# Reworking a nanobody against a monooxygenase: worked questions on the binding interface

The target is an antibiotic biosynthesis monooxygenase from Cyanobacteriota.

Target sequence: MTILTVIARIQAKPGMEKQMQQDLLDIVKPTRSEAGCITFDLLTDTNNPTIFMLYENWESQAALDAHFEQPYVKRVLAAYEVTLAEPIVANFLRKIEP

Starting nanobody: QVQLVESGGGLVQPGGSLRLSCAASGFTSDRLLMAWFRQAPGKEREGVSWLSARSDITTYVDSVKDRFTISRHNANNTVYLQMNMLKPEDTAIYYCAASFFASAYTSPSYYAYWGQGTQVTVSS

Every structure and every binding effect described here is computed; plausible as they may be, none has been measured.

## 1. F100S

Take the starting nanobody as the reference. If F100S were its only change, would binding remain the same?

No, it is predicted to decrease. The variant is set aside. Phe100, in CDR3, packs against the target's Leu77, Tyr80, Glu81 and Leu84, while its backbone hydrogen-bonds with the backbone of Ile88. Ser100 keeps that backbone bond but touches only Tyr80. Elsewhere, the binder's Thr28 gains hydrogen bonds to Glu81 as Tyr113 loses its contacts there. The likely reason for the drop is size: serine is too small to cover this largely greasy patch.

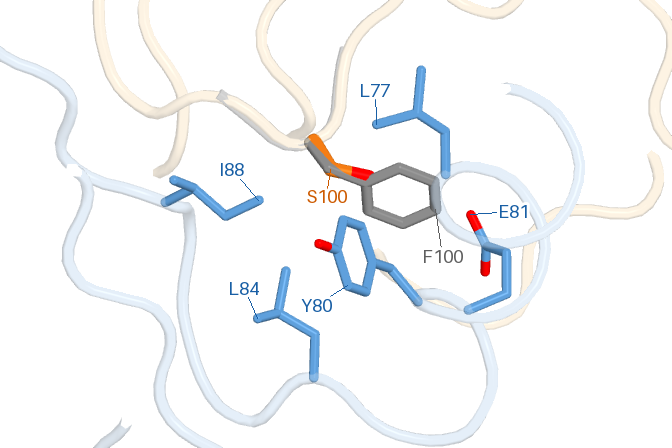
Close-up of F100S, with the old side chain in gray, the new one in orange and the target's Leu77, Tyr80, Glu81, Leu84 and Ile88 in blue. Dashes in these pictures mark polar contacts in a single prediction; the discussion ignores those that don't recur across predictions.

## 2. F100W + Y105F

I'm deciding whether to order the F100W + Y105F variant. Does it bind the target better or worse than the reference?

Neither; the prediction is about the same, so the reference stays. Trp100 keeps all of Phe100's contacts and adds a side-chain hydrogen bond to the backbone of Leu77. Tyr105, also in CDR3, hydrogen-bonds to the backbone of the target's Ala90 and packs on Phe92; Phe105 keeps only the packing. Arg54 also gains a salt bridge with Glu86, and Tyr110 gains hydrogen bonds to Gln61 and Asp65. Perhaps gains and losses offset each other, but the pair cannot show what each mutation contributes.

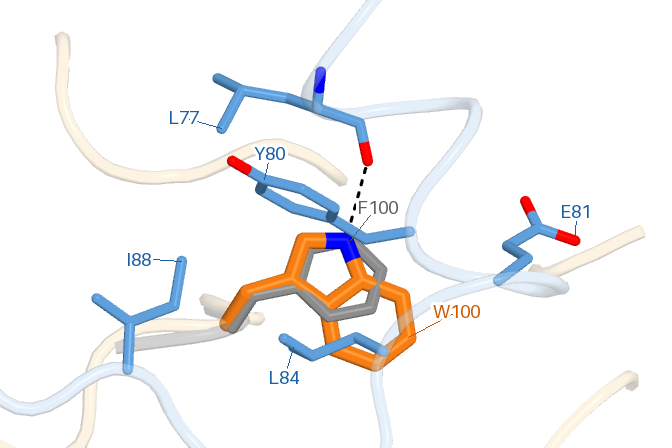
Close-up of F100W from this variant, with the target's Leu77, Tyr80, Glu81, Leu84 and Ile88.

## 3. F100W

So if I introduce F100W by itself, does binding go down?

No, it is predicted to hold steady, and the reference is unchanged. Trp100 again packs where Phe100 did, keeps the backbone pairing with Ile88 and reaches the backbone of Leu77. Ser107 also picks up a hydrogen bond to the target's Asp65. A plausible reading is that both side chains are large and aromatic, so either one covers this surface, and the extra hydrogen bond adds little here.

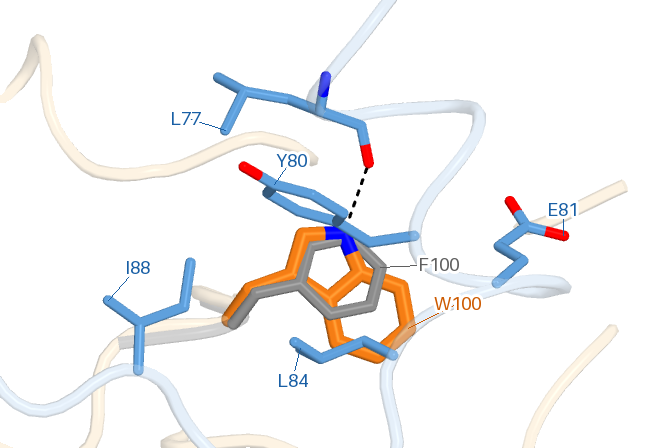
Close-up of F100W alone, beside the target's Leu77, Tyr80, Glu81, Leu84 and Ile88.

## 4. F100W + S107R

Does F100W + S107R strengthen the binding of the nanobody to the target?

Yes, the prediction is far stronger binding, and both mutations are carried into the new reference. Trp100 makes the same contacts as before. Ser107, in CDR3, scarcely reaches Asp65 on the target's helix; Arg107 forms a salt bridge with it and packs on Gln61. Ser109 now contacts Asp65 too, and Arg31 hydrogen-bonds to the backbone of Leu84, though Tyr113 no longer packs on Glu81. Since F100W alone changes little, the gain seems to need S107R, probably through its positive charge facing an acidic residue. Whether S107R would do as much without Trp100 is untested.

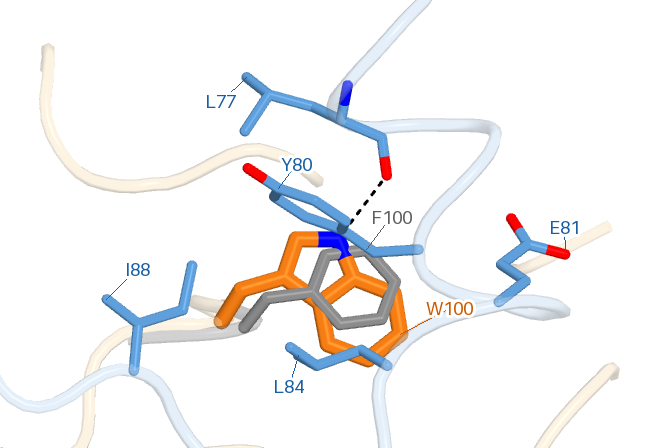
Close-up of F100W from this variant, with the target's Leu77, Tyr80, Glu81, Leu84 and Ile88.

## 5. A102V + Y105V

If A102V + Y105V were the only difference from the reference, would binding remain the same?

No, it is predicted to fall sharply, so neither mutation is kept. Val102 retains the backbone pairing with Ile88 and even packs on Pro87, Ile88 and Val89, where Ala102 had only the pairing. Val105 still packs on Phe92 but loses Tyr105's hydrogen bond to the backbone of Ala90. One possible cause is the loss of an aromatic ring beside Phe92, although the two mutations cannot be separated.

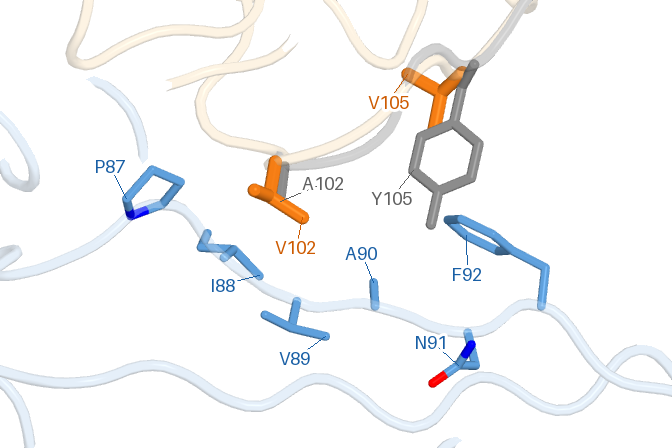
Close-up of A102V and Y105V, with the target's Pro87, Ile88, Val89, Ala90, Asn91 and Phe92.

## 6. G26Y + F27R

I'm deciding whether to order the G26Y + F27R variant. Does it bind better or worse than the reference?

Better; binding is predicted to improve, and both mutations join the reference. The contacts explain little of this. Both positions lie in CDR1, and neither Gly26 nor Phe27 holds a lasting contact with the target. Tyr26 only grazes Glu81, and Arg27 touches nothing steadily. Nearby, the backbone of Val2 gains a hydrogen bond to Glu81, and Ala102 comes to pack on Pro87. Neither mutation can be credited on its own.

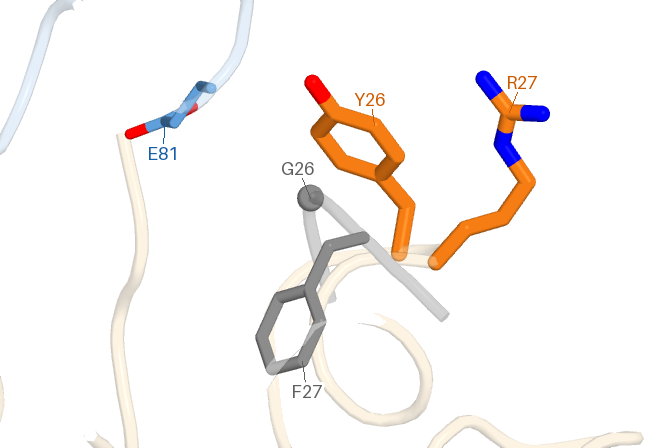
Close-up of G26Y and F27R, with the target's Glu81.

## 7. Y110R

So if I introduce Y110R, does binding go down?

Yes, a large drop is predicted, and Tyr110 stays. In the reference this CDR3 residue hydrogen-bonds to Gln61 and packs on Leu64, Phe68 and Phe92. Arg110 keeps only the two phenylalanines. Arg31 and Tyr105 also lose hydrogen bonds to the target's backbone, at Glu81 and Ala90. The probable reason is that a charged side chain suits this mostly hydrophobic pocket less well than an aromatic one.

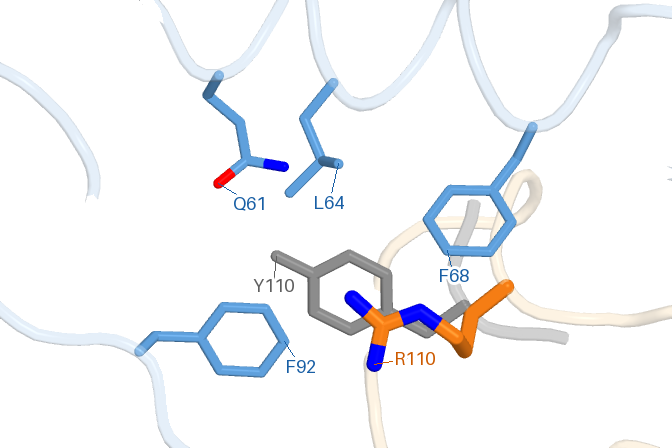
Close-up of Y110R, with the target's Gln61, Leu64, Phe68 and Phe92.

## 8. W100E + Y110W

Does W100E + Y110W strengthen the binding of the nanobody to the target?

No, binding is predicted to become far weaker, and the reference stands. Trp100 now packs on Ile88 as well as Leu77, Tyr80, Glu81 and Leu84, and Tyr110 holds the contacts just described. For the variant, the model settles on no dependable placement of either new residue, so its contacts cannot be read. Glu100 would bring a negative charge to a greasy patch that includes the acidic Glu81, a likely handicap, but the share due to Y110W is unknown.

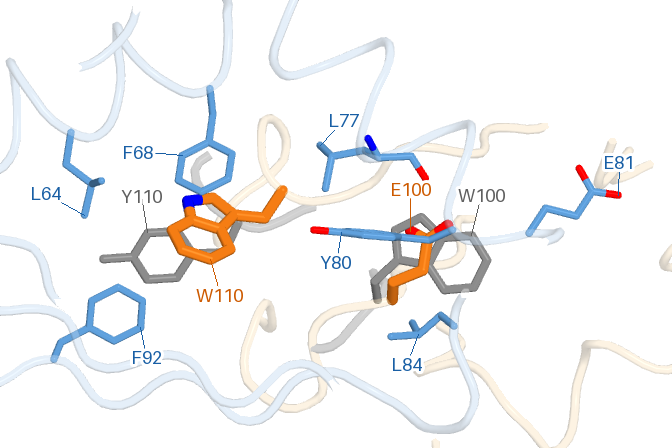
Close-up of W100E and Y110W, with the target's Leu64, Phe68, Leu77, Tyr80, Glu81, Leu84 and Phe92.

## 9. S109R

If S109R were the only difference from the reference, would binding remain the same?

No, it is predicted to decrease greatly, and Ser109 is retained. That is striking, because Arg109 forms salt bridges with both Asp65 and Glu69, where Ser109 has one hydrogen bond to Asp65 and packs on it. Arg31 gains contacts as well. Against this, Tyr110 no longer packs on Leu64, nor Ala102 on Pro87. Perhaps the much larger side chain crowds its neighbors, but the contacts do not fully explain so big a loss.

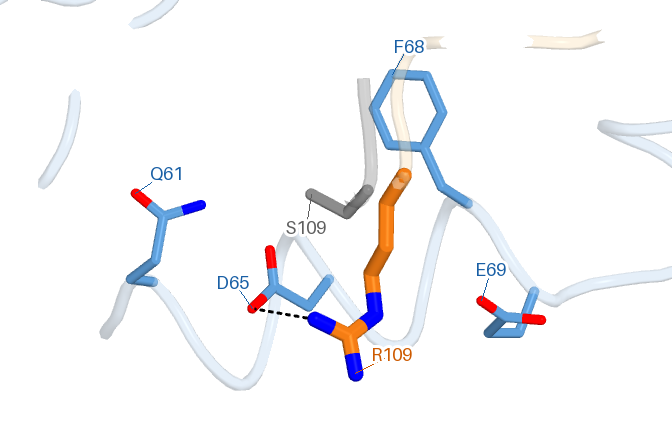
Close-up of S109R, with the target's Gln61, Asp65, Phe68 and Glu69.

## 10. Y105R

I'm deciding whether to order the Y105R variant. Does it bind better or worse than the reference?

Worse; binding is predicted to drop, and Tyr105 remains. Arg105 still hydrogen-bonds to the backbone of Ala90 and packs on Phe92, so its own contacts look unchanged. Around it, Ala53 and Arg54 move onto Pro87 while Ala102 leaves it. The contacts alone do not account for the loss; a charged chain may simply be a poorer partner for Phe92 than a ring.

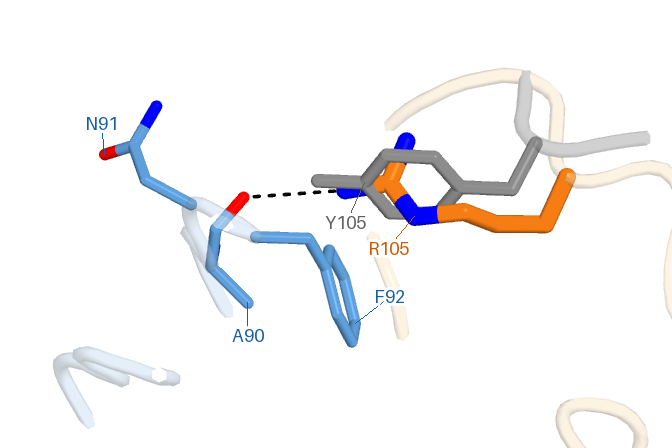
Close-up of Y105R, with the target's Ala90, Asn91 and Phe92.

## 11. R107S

So if I introduce R107S, returning to the starting residue, does binding go down?

Yes, it is predicted to drop, and Arg107 stays. Ser107 hardly meets Asp65, so both the salt bridge and the packing on Gln61 vanish. Ser109 also loses its hydrogen bond to Asp65, and Tyr110 its packing on Leu64. The simplest inference is that a positive charge is missing opposite the acidic Asp65.

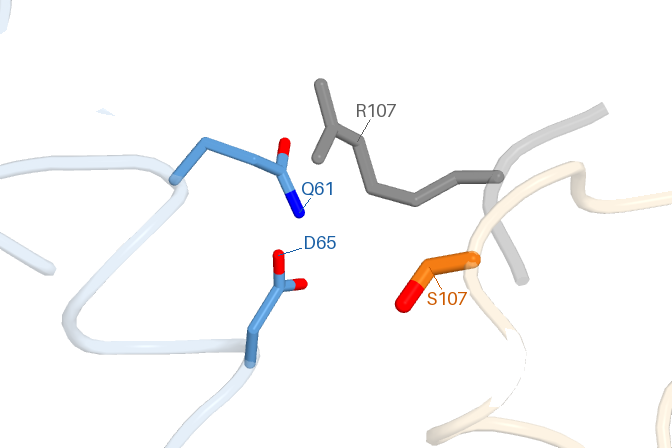
Close-up of R107S, with the target's Gln61 and Asp65.

## 12. F101A + A102F

Does F101A + A102F strengthen the binding of the nanobody to the target?

No, binding is predicted to get much weaker, and neither mutation is adopted. Phe101 packs on Phe68, Ile88 and Ala90; Ala101 only brushes Pro87 and Ile88. Phe102 keeps the backbone pairing with Ile88 but not Ala102's packing on Pro87. The exchange probably costs hydrophobic cover at 101 that the ring at 102 does not restore, though the two effects come together.

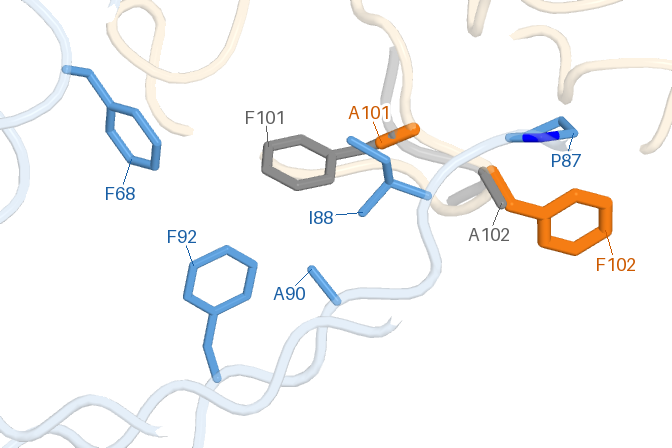
Close-up of F101A and A102F, with the target's Phe68, Pro87, Ile88, Ala90 and Phe92.

## 13. R107H

If R107H were the only difference from the reference, would binding remain the same?

No, a large decrease is predicted, so Arg107 is kept. His107 packs on Asp65 but forms no salt bridge and loses Gln61. Ser109 shifts its hydrogen bond from the side chain of Asp65 to its backbone, and Arg31 loses one to the backbone of Glu81. Histidine is mostly uncharged at neutral pH, which may be why it is a poor stand-in for arginine here.

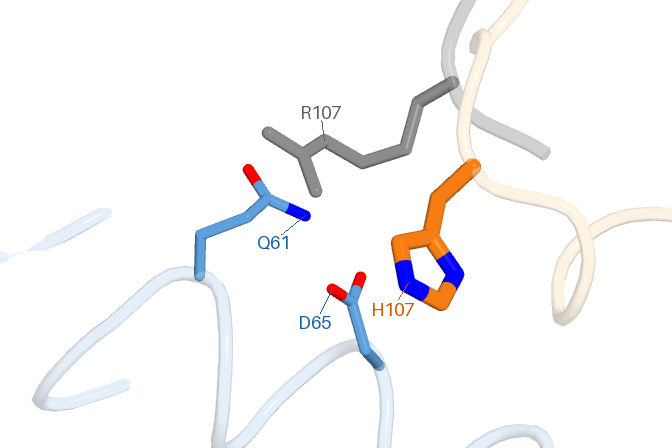
Close-up of R107H, with the target's Gln61 and Asp65.

## 14. R107N

I'm deciding whether to order the R107N variant. Does it bind better or worse than the reference?

Worse; binding is predicted to drop steeply, and the reference does not change. Asn107 does hydrogen-bond to Asp65, yet the salt bridge and the contact with Gln61 are gone. Tyr105 also loses its bond to the backbone of Ala90. Again the missing positive charge is the likely cause, though it does not explain why asparagine and histidine fare worse than serine.

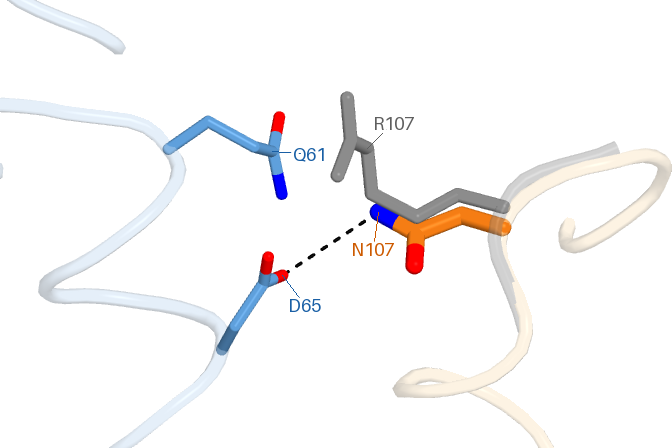
Close-up of R107N, with the target's Gln61 and Asp65.

## 15. Y105F

So if I introduce Y105F, does binding go down?

No, it is predicted to go up, and Phe105 enters the reference. The only contact change is a loss: Tyr105's hydrogen bond to the backbone of Ala90 disappears, while packing on Phe92 remains. Possibly the less polar ring suits this hydrophobic spot well enough to outweigh that bond.

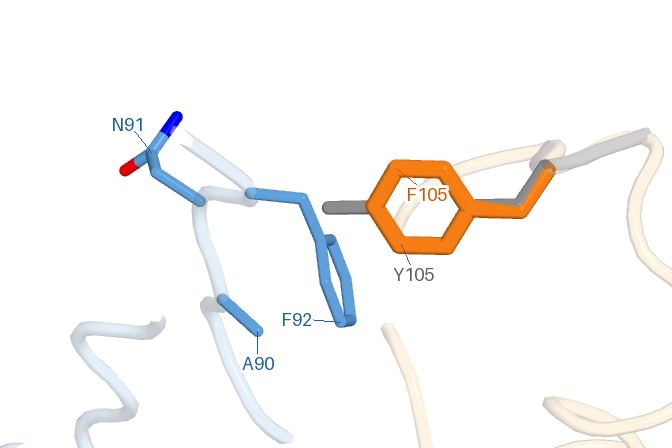
Close-up of Y105F, with the target's Ala90, Asn91 and Phe92.

## 16. A102P

Does A102P strengthen the binding of the nanobody to the target?

No, much weaker binding is predicted, and Ala102 stays. Pro102 packs on Ile88 but loses the backbone pairing with it, along with the packing on Pro87. Phe101 and Phe105 both come away from Phe92, and Tyr113 loses its bond to the backbone of Leu77. New contacts from Phe101 and Ser103 do not make up for this. Proline's ring limits both backbone hydrogen bonding and loop shape, which probably disturbs this stretch of CDR3.

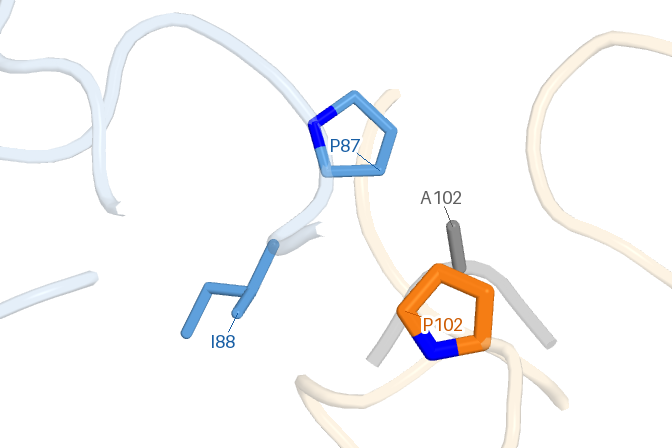
Close-up of A102P, with the target's Pro87 and Ile88.

## 17. W100Q

If W100Q were the only difference from the reference, would binding remain the same?

No, it is predicted to decrease strongly, and Trp100 is retained. Gln100 keeps the hydrogen bond to Leu77's backbone, the pairing with Ile88 and packing on Leu77, Tyr80 and Leu84. It gives up packing on Glu81 and Ile88, while Phe101 loses Phe92. A smaller, polar side chain without a ring likely covers the patch less well.

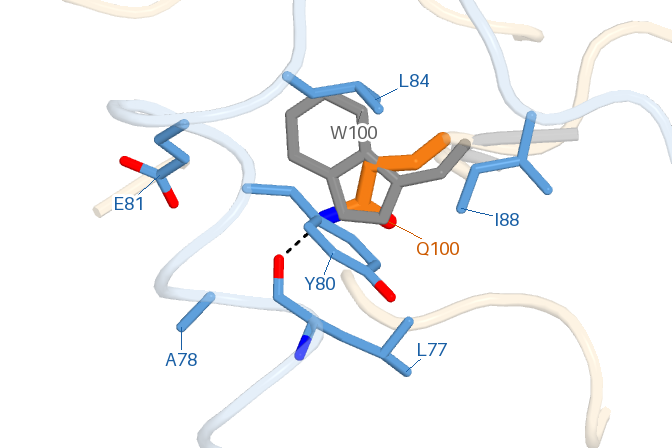
Close-up of W100Q, with the target's Leu77, Ala78, Tyr80, Glu81, Leu84 and Ile88.

## 18. A53W + S109M

I'm deciding whether to order the A53W + S109M variant. Does it bind better or worse than the reference?

Worse; binding is predicted to drop, and neither mutation is kept. Ala53, in CDR2, just grazes Pro87, and Trp53 finds no lasting contact at all. Met109 packs on Asp65 and Phe68 but cannot replace Ser109's hydrogen bond to Asp65. Phe101, Tyr110 and Tyr113 each lose a contact too. Losing a polar partner for Asp65 may matter, but the mutations are not separated.

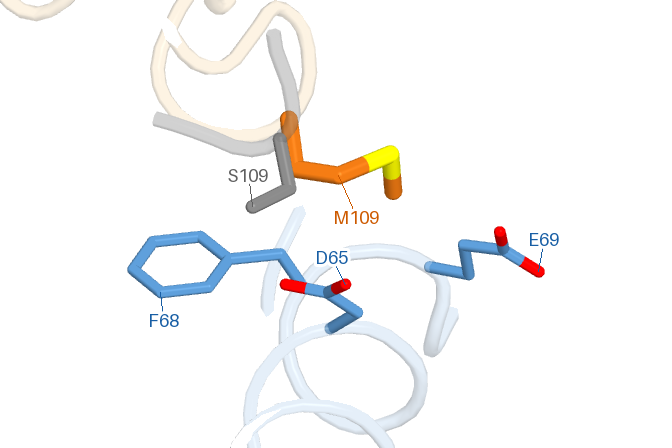
Close-up of S109M from this variant, with the target's Asp65, Phe68 and Glu69.

## What this target wants from a binder

The overall best design is the last reference, carrying G26Y, F27R, F100W, Y105F and S107R. It is predicted to bind far better than the starting nanobody.

Final nanobody: QVQLVESGGGLVQPGGSLRLSCAASYRTSDRLLMAWFRQAPGKEREGVSWLSARSDITTYVDSVKDRFTISRHNANNTVYLQMNMLKPEDTAIYYCAASWFASAFTRPSYYAYWGQGTQVTVSS

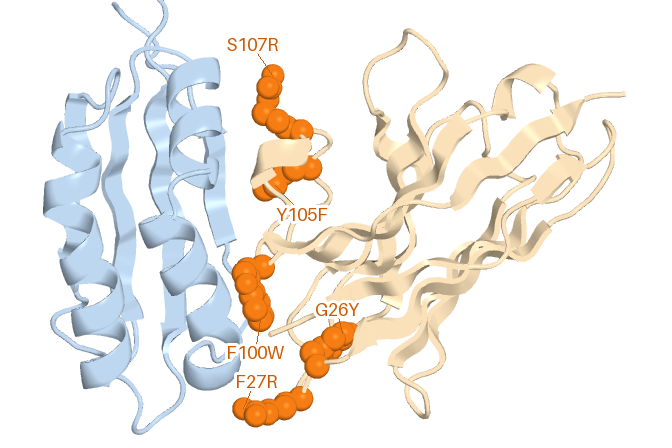
The whole final complex, with the target in pale blue, the binder in pale orange and the side chains that differ from the start as orange spheres.

The predictions favor a CDR3 that lays aromatic side chains over the target's hydrophobic surface and places one positive charge beside Asp65. At 100, they favor a large aromatic residue against Leu77, Tyr80 and Leu84: phenylalanine and tryptophan are alike in the starting design, while serine and glutamine each cost binding. At 105, phenylalanine is preferred to tyrosine, and arginine does worse. At 110, tyrosine suits the Leu64, Phe68 and Phe92 pocket far better than arginine; tryptophan there is unresolved.

At 107, arginine is favored over serine, histidine and asparagine, so contact with Asp65 without a full positive charge appears insufficient. Yet more charge is not always better: arginine at 109 is predicted to hurt despite its salt bridges, which favors keeping the small serine.

At 102, alanine is the safe choice and proline one to avoid, given the backbone pairing with Ile88. Phe101 also looks worth keeping, though its loss was tested only together with A102F. The benefit of Tyr26 and Arg27 belongs to the pair, and its cause remains open.